Interviewer: The target is the probable chemoreceptor glutamine deamidase CheD from Legionella: MSIKQVHINMADLQVARCPDELICIGLGSCIGLVLYDPRQKIGGIAHVMLPNSRNVDTITHPGKFANTALPELLKKMRAKGAKLEEIQALVFGGANMFPQRGNPERSIGKSNAEAVLYELKLANIPVLGCDIGGHSGRSIYFDTCRGQVKLKKSKESIEKRYVFKGKVR

The starting minibinder is: NNHISMEELLTILDWYKGEHVRFKRELKLAIANGDSLARIRYLQQKVDDAQENTENAEEFIASQ

Folding the sequences together gives this model.
């Protein structure tokens, strides 16, 4: 049986379980919100573009906004058997793609990161690590069997790895 | 890659325009309701930020 690579495009979200891999390429100002249940080996990624849905009357792409992406991602993970109390998070992205313009404190990338972290806090989901901000695009490759995210930055040759905490029975 | 697609740029611009409109409306209501000076100053800052971000996004898009 071959391993499926599930690509998560802008404003999209997807869930998968071992042995599949979830891939999010080209996170600029967007956030890759990564969730994992290490017992069930169920993972999810949302490719969040905007901080909130307050200016939108109808939500057709819940993955687009931090406040709609997290509930929908949790719903889909729970439908596959994930348990809320087991879910852990990693957060990537939020670069300032306009480095010679605007105030970095007001960048959409920073606003996205803050919004996602706020939603995770409200949901009581532990954030085990993050790599946010800066000016480099990011790509993430999530191995749902190992609970491991490989991070590649567009301007760096060094890859980083983040590992979700497994639970022993 | 650091490339931002035109789709993403236009989405960000539309977001900032919406924020500008929303905060202008909230500021007008806050003044009319006699809300605290702290809240009015906060809303004015949000209006100014949204306007600046809209202009920056428009300039960046025009340079593409």
């Amino acid at each position: 049986m071959s391993i499926k690579q599930v690509h998560i495009n802008m404003a999209d979200l997807q869930v998968a379980r071992c042995p599949d891999e979830l891939i999010c390429i080209g996170l600029g100002s967007c956030i890759g919100l990564v969730l994992y249940d290490p017992r069930q080996k169920i993972g999810g990624i949302a490719h969040v573009m905007l901080p909130n849905s307050r200016n939108v009357d109808t939500i057709t792409h819940p993955g687009k906004f931090a406040n709609t992406a997290l509930p929908e991602l949790l719903k889909k993970m729970r439908a596959k058997g994930a348990k809320l109390e087991e879910i852990q998070a990693l957060v990537f992205g939020g670069a300032n793609m306009f480095p010679q313009r605007g105030n970095p404190e007001r960048s959409i990338g920073k606003s996205n990161a803050e919004a996602v972290l706020y939603e995770l806090k409200l949901a009581n989901i532990p954030v085990l690590g993050c790599d946010i901000g800066g000016h480099s695009g990011r790509s993430i490759y999530f191995d749902t069997c190992r609970g491991q995210v490989k991070l590649k930055k567009s301007k760096e040759s060094i890859e980083k790895r983040y590992v979700f905490k497994g639970k022993v029975r | 890659n650091n490339h931002i697609s035109m789709e993403e740029l236009l989405t960000i611009l539309d977001w900032y325009k919406g924020e500008h409109v929303r905060f202008k409306r909230e500021l007008k209501l806050a003044i009319a309701n006699g809300d605290s000076l702290a809240r009015i100053r906060y809303l004015q800052q949000k209006v100014d930020d949204a306007q600046e971000n809209t202009e920056n996004a428009e300039e960046f898009i025009a340079s593409q």

Designer: Each variant's structure and change in binding are computed predictions, not measurements.

Interviewer: The first trial pairs R22N with Q45W. Binder Arg22 lies against the like-charged target Arg54 and hydrogen-bonds to Asn55, while binder Gln45 grazes target Arg106. What happens?

Designer: The ranking is about level, so the starting design remains the reference, our best so far. Asn22 hardly reaches Arg54 and Asn55, while Trp45 rests on Arg106. Losses and gains may cancel, or neither substitution may matter much.

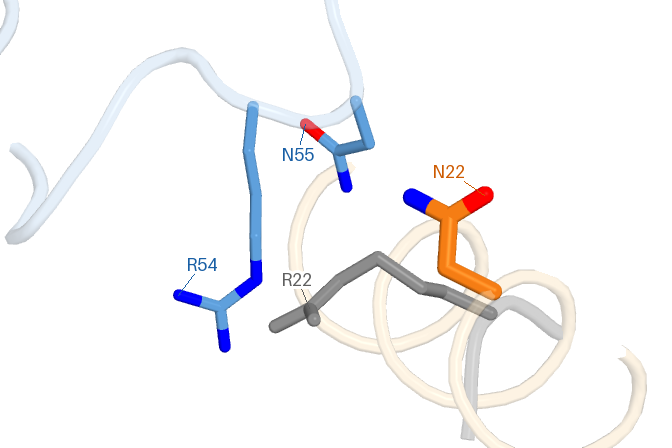
R22N is shown near target Arg54 and Asn55, with the old side chain gray, the new one orange and target residues blue. Only one of the repeated predictions is pictured each time, with dashes for its possible hydrogen bonds; the text follows the consensus of the predictions, so the two can differ.

Interviewer: What about E8V? Glu8, in the binder's first helix, touches target Met10 and hydrogen-bonds to Ser29.

Designer: The calculation has no real preference, and Glu8 stays. Valine contacts target Met10 and Met49, but the Ser29 bond goes, as do binder Asn2's bonds to target Gly137 and Ser154. Added nonpolar contact may offset those losses.

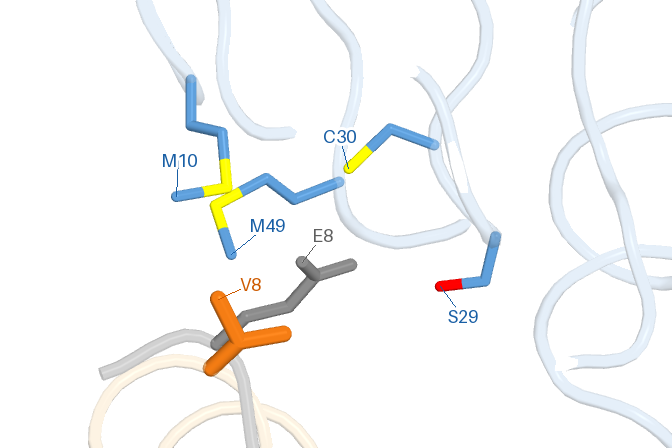
E8V is shown with target Met10, Ser29 and Met49.

Interviewer: W15M and Y16T change neighbors in that helix. Trp15 sits against target Leu50, Pro51 and Ile108, and Tyr16 also meets Ile108.

Designer: That pair ranks far lower and is dropped. No reliable bound arrangement emerges. Removing both aromatic rings probably uncovers a hydrophobic patch, though I cannot apportion the blame.

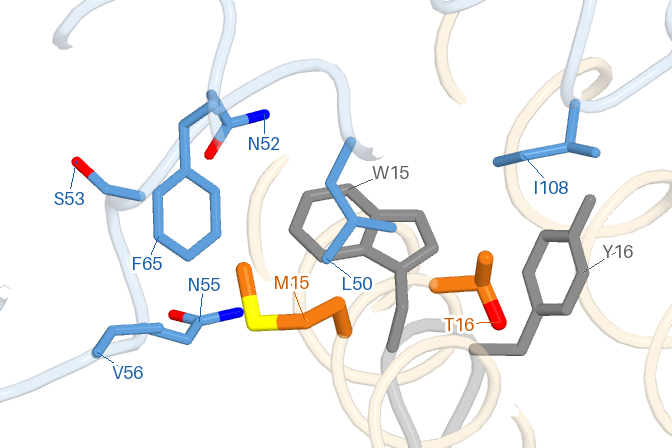
W15M and Y16T appear near target Leu50, Asn55 and Ile108.

Interviewer: And W15S alone, replacing the ring that meets Leu50, Pro51 and Ile108?

Designer: It is strongly disfavored, and the binder cannot be placed with confidence. Changing Trp15 is thus enough to undo the predicted interface, presumably because small, polar serine cannot cover that patch.

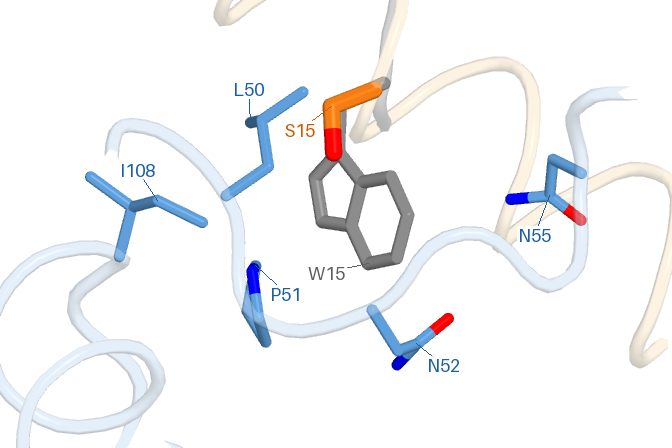
W15S is laid onto the earlier design's pose, beside target Leu50, Pro51 and Ile108.

Interviewer: How do L9E and E19N fare together? In the first helix, Leu9 leans on target Phe98 and Glu19 hydrogen-bonds to target Asn55.

Designer: They rank far below the reference, with no trustworthy pose, so neither is kept. A charge beside Phe98 could be costly, and the shorter asparagine might miss Asn55. Either could be responsible.

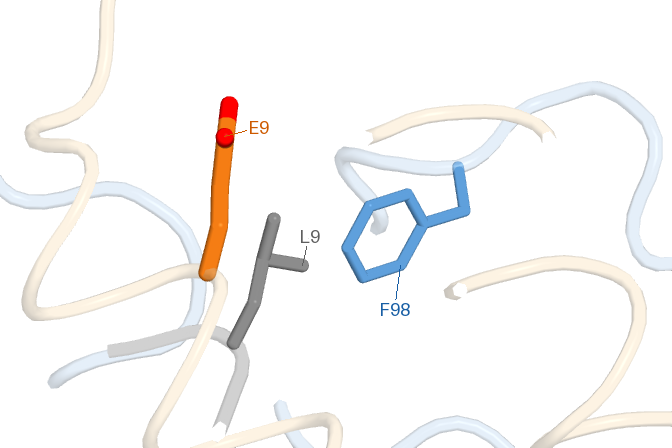
L9E is shown beside target Phe98.

Interviewer: N1S changes the binder's first residue, in a loop, with no consistent target contact.

Designer: The ranking hardly moves, and the reference stands. Serine finds no lasting partner either. Binder Asn2 loses its contact with target Met97 and its bond to the Gly137 backbone, suggesting that these contribute little.

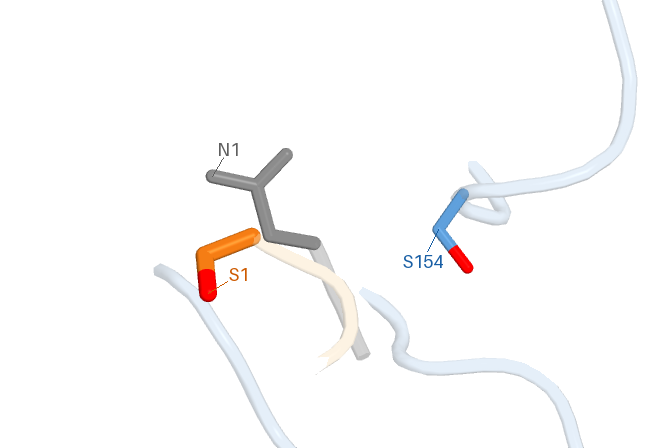
N1S appears with target Ser154.

Interviewer: What does W15L do, putting leucine where tryptophan meets target Leu50, Pro51 and Ile108?

Designer: The calculation disfavors it heavily and gives no dependable placement. Trp15 stays. Hydrophobicity alone seems insufficient here, and the patch probably needs the broad, flat face of a ring.

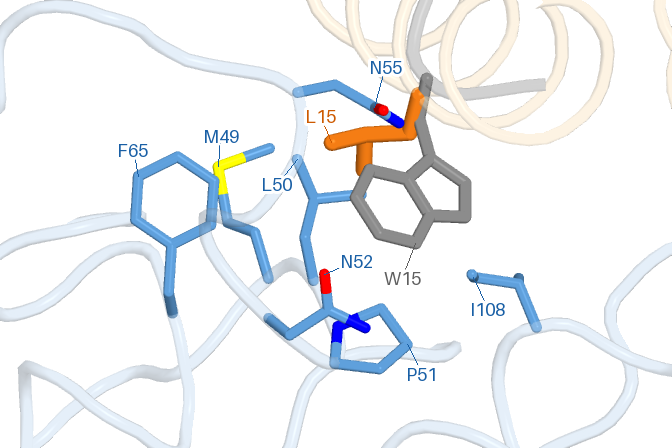
W15L is overlaid on the earlier design's pose, near target Leu50, Pro51 and Ile108.

Interviewer: E19Q alters the binder glutamate that hydrogen-bonds to target Asn55. What follows?

Designer: It ranks lower and is set aside. Gln19 only brushes Asn55, and a new contact between binder Thr11 and target Leu50 does not compensate. Since glutamine has similar reach, the charged carboxylate may simply be the better hydrogen-bond acceptor.

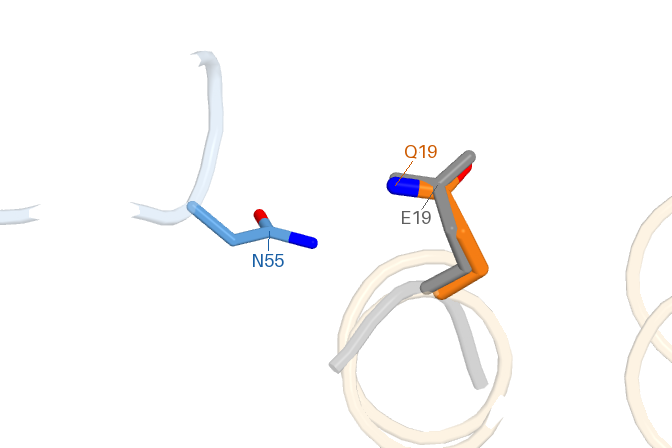
E19Q is shown next to target Asn55.

Interviewer: D49Y is in the binder's second helix, where Asp49 lies against target Arg106 and forms a salt bridge with it.

Designer: This substitution is favored and enters the reference. Tyr49 keeps contact with Arg106 without the salt bridge. Elsewhere, binder Glu7 meets target Met10, and binder Asn2 slips off target Met97. Arginine offers a hydrocarbon stem and a flat face as well as a charge, so packing against it may be worth more here than an ion pair.

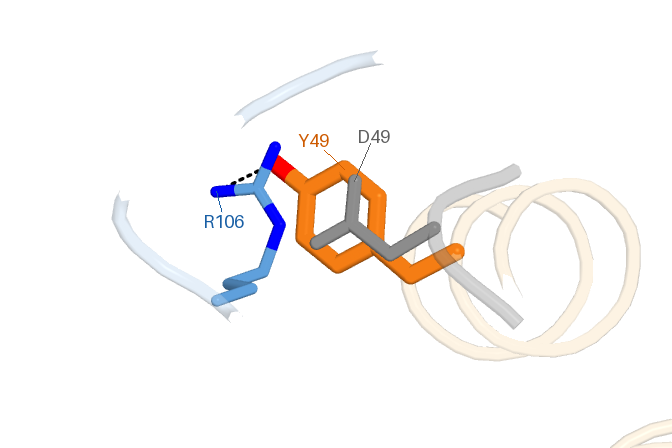
D49Y is shown beside target Arg106.

Interviewer: Next come W15F and T54I. In this reference, Trp15 covers its usual patch, bonds to the target's Asn52 backbone, and bonds through its own backbone to Asn55. Thr54, in the second helix, has no regular target partner.

Designer: The pair ranks lower and is not adopted. Phe15 still covers Leu50, Pro51 and Ile108, but both hydrogen bonds vanish, and binder Glu19 and Arg22 stop nestling against Asn55. Ile54 stays off the interface. A smaller ring without tryptophan's NH looks like a partial substitute, although T54I could also contribute.

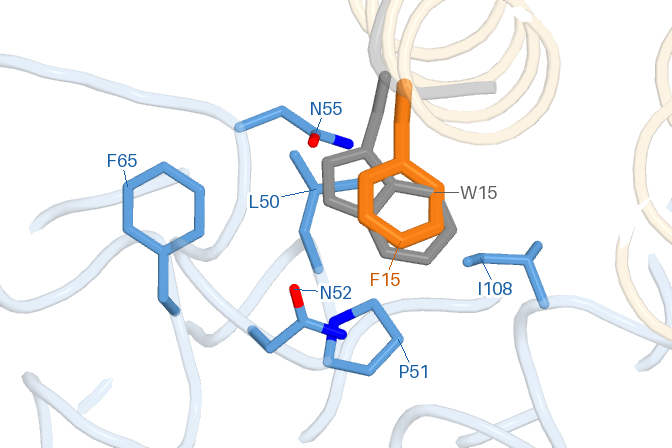
W15F appears among target Leu50, Pro51, Asn52, Asn55 and Ile108.

Interviewer: What about T11I, in the first helix, where threonine touches target Met49?

Designer: It ranks higher and becomes the reference. Ile11 meets the same Met49, while binder Ile4 and Glu7 lose their contacts with target Met97 and Met10, respectively. A larger, fully nonpolar side chain plausibly suits methionine better than one bearing a hydroxyl.

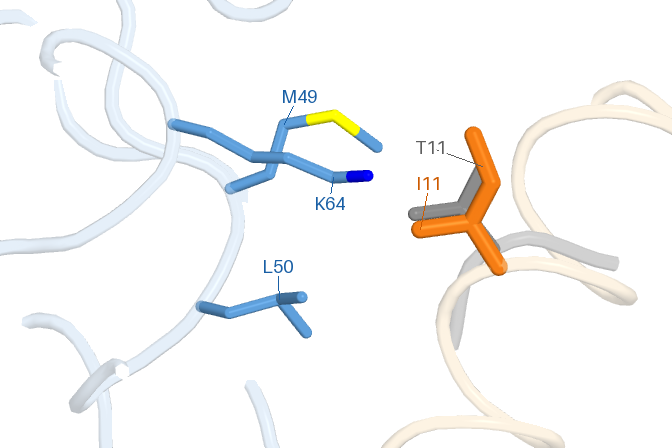
T11I is shown with target Met49, Leu50 and Lys64.

Interviewer: R22I replaces the first-helix arginine now resting against target Arg54 and Asn55. How does it compare?

Designer: The calculation disfavors it, so Arg22 remains. Isoleucine touches both residues too, and binder Glu19 gains a salt bridge to Arg54 while losing its packing against Asn55. These contacts do not clearly explain the drop. The site may prefer polarity, which would fit the tolerated asparagine, though that came with Q45W.

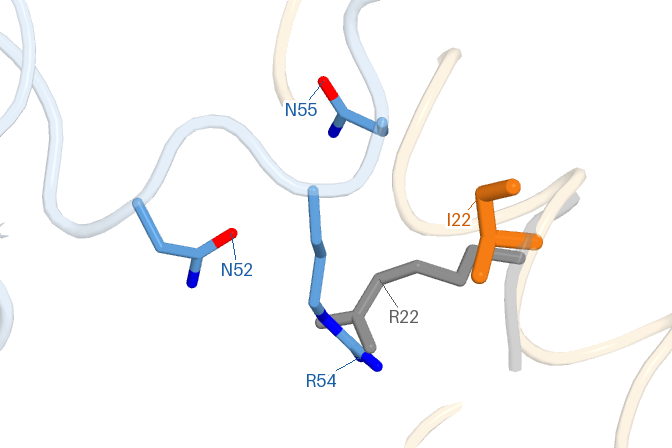
R22I appears near target Asn52, Arg54 and Asn55.

Interviewer: And Y49P, exchanging the second-helix tyrosine that lies on target Arg106?

Designer: It comes out roughly even, and the reference keeps tyrosine. Proline also contacts Arg106, and binder Ile4 regains target Met97. Proline often strains helices, yet no net penalty appears. This suggests that nonpolar contact serves at position 49 without an aromatic ring.

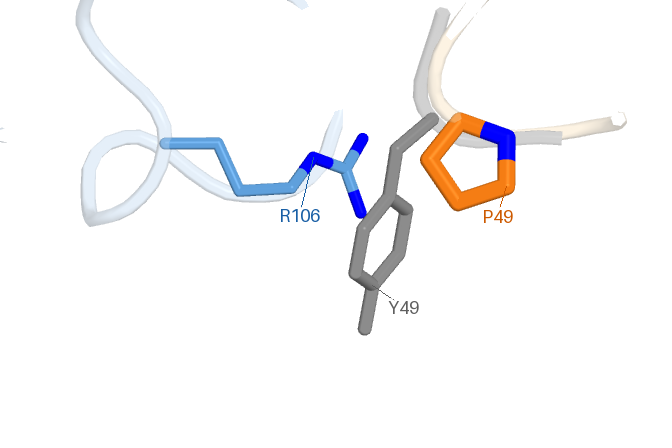
Y49P is shown against target Arg106.

Interviewer: N2L comes with G18L. The binder's loop residue Asn2 skims target Met97 and His135, and Gly18 in the first helix just reaches target Asn55.

Designer: Together they rank lower and are discarded. Leu2 contacts target Gly28 and Met97, and Leu18 presses on Asn55. However, Asn55 loses its bond to the binder's Trp15 backbone and its packing with Glu19. Leu18 may crowd that arrangement, but its effect is not isolated.

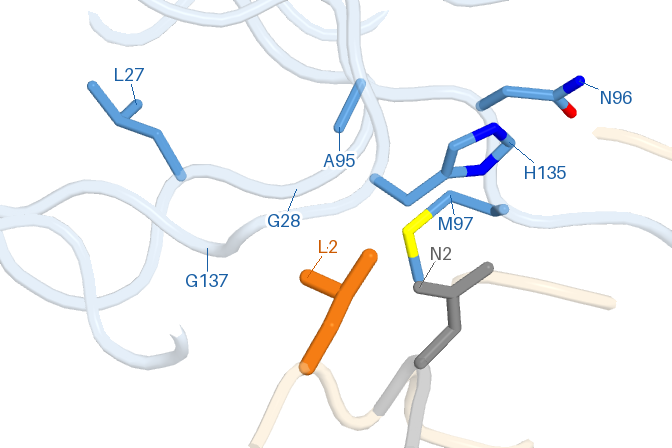
N2L is shown near target Gly28, Met97 and His135, with the old binder laid onto the new pose.

Interviewer: What of I12M with A57Q? Ile12, in the first helix, touches target Phe98 and Ile108. Ala57, in the second, has no persistent target contact.

Designer: The variant falls far lower, with no credible bound pose, and the reference holds. Flexible methionine might fit that hydrophobic surface less well than branched isoleucine, or glutamine might intrude nearby. There are no reliable contacts to settle it.

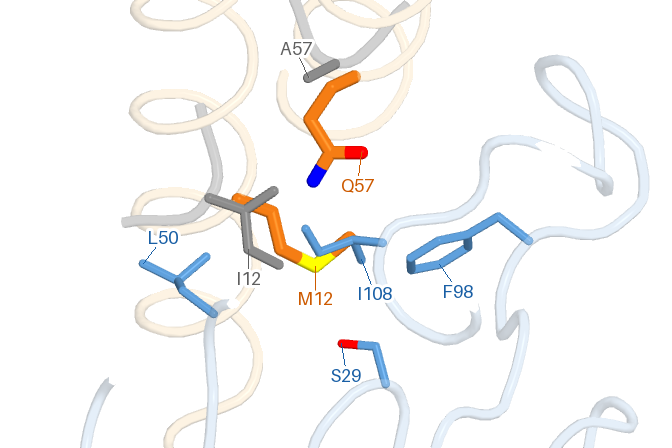
I12M and A57Q appear with target Leu50, Phe98 and Ile108.

Interviewer: Then W15T with E19N. Binder Trp15 spans target Leu50, Pro51 and Ile108 and bonds to Asn52 and Asn55, while binder Glu19 touches and bonds to Asn55.

Designer: This is sharply disfavored, leaving the binder's position uncertain, and neither substitution is retained. Losing the ring could suffice, given the serine and leucine results. The share due to E19N is unknown.

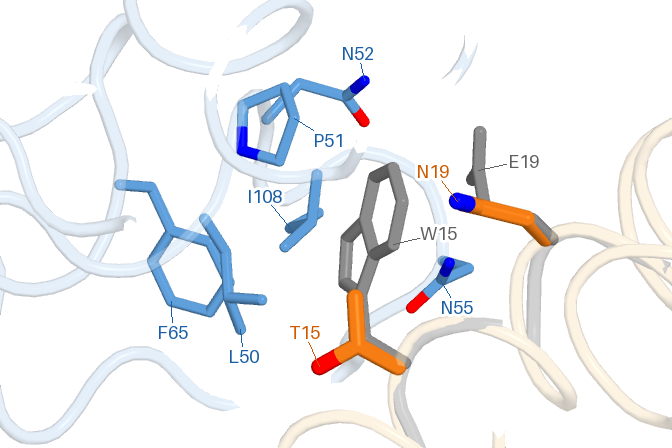
W15T and E19N are laid onto the earlier design's pose, near target Leu50, Pro51, Asn55 and Ile108.

Interviewer: Y49M and A57L both change the second helix. Tyr49 rests on target Arg106, and Ala57 lacks a steady partner. What is the result?

Designer: The calculation favors the pair, making it the new reference. Met49 maintains contact with Arg106, and Leu57 reaches target Phe98. Binder Ile4 regains target Met97, while binder Ile12 leaves Phe98. Leucine's added hydrophobic contact is a plausible cause, but neither substitution appears alone, so the credit belongs to the pair.

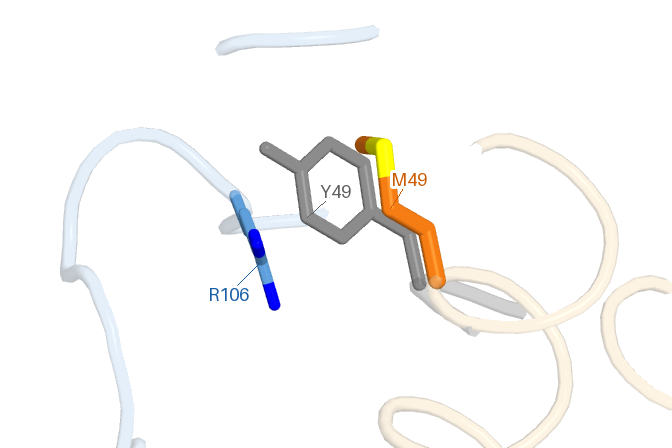
Y49M is shown alongside target Arg106.

Interviewer: Which design is best overall?

Designer: The one carrying T11I, D49M and A57L relative to the start. It ranks far higher than the starting design, with a confidently predicted interface: NNHISMEELLIILDWYKGEHVRFKRELKLAIANGDSLARIRYLQQKVDMAQENTENLEEFIASQ

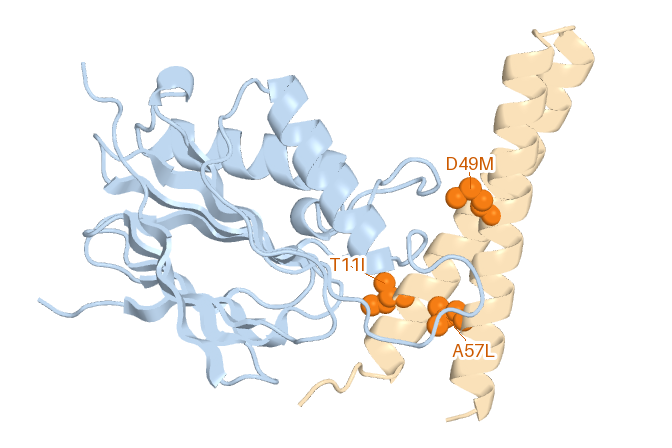
The whole final complex shows the target in pale blue and the binder in pale orange, with side chains that differ from the start as orange spheres.

Interviewer: So what does this target want from a binder?

Designer: The predictions most clearly favor tryptophan at binder position 15, covering target Leu50, Pro51 and Ile108 and hydrogen-bonding to Asn52 and Asn55. Nearby, they favor glutamate at 19 for Asn55, and arginine over isoleucine at 22. They also favor isoleucine at 11 against target Met49, and an uncharged side chain at 49 that can lie along target Arg106, with methionine ranking best when paired with leucine at 57.

In the modelled complex, binder Ile4, Leu9, Leu57 and Phe60 surround target Phe98, and binder Ile12 and Tyr16 cover target Ile108. Binder Glu52 and Glu59 form salt bridges with target Arg106 and Arg101, respectively. No trial isolates any of these residues.

Interviewer: And what should a binder avoid?

Designer: Above all, the predictions disfavor losing the ring at 15. They also disfavor amides at 19. With less certainty, because the substitutions come in pairs, they argue against a charge at 9, methionine at 12 and bulk at 18, where glycine seems to leave room for the contacts around target Asn55.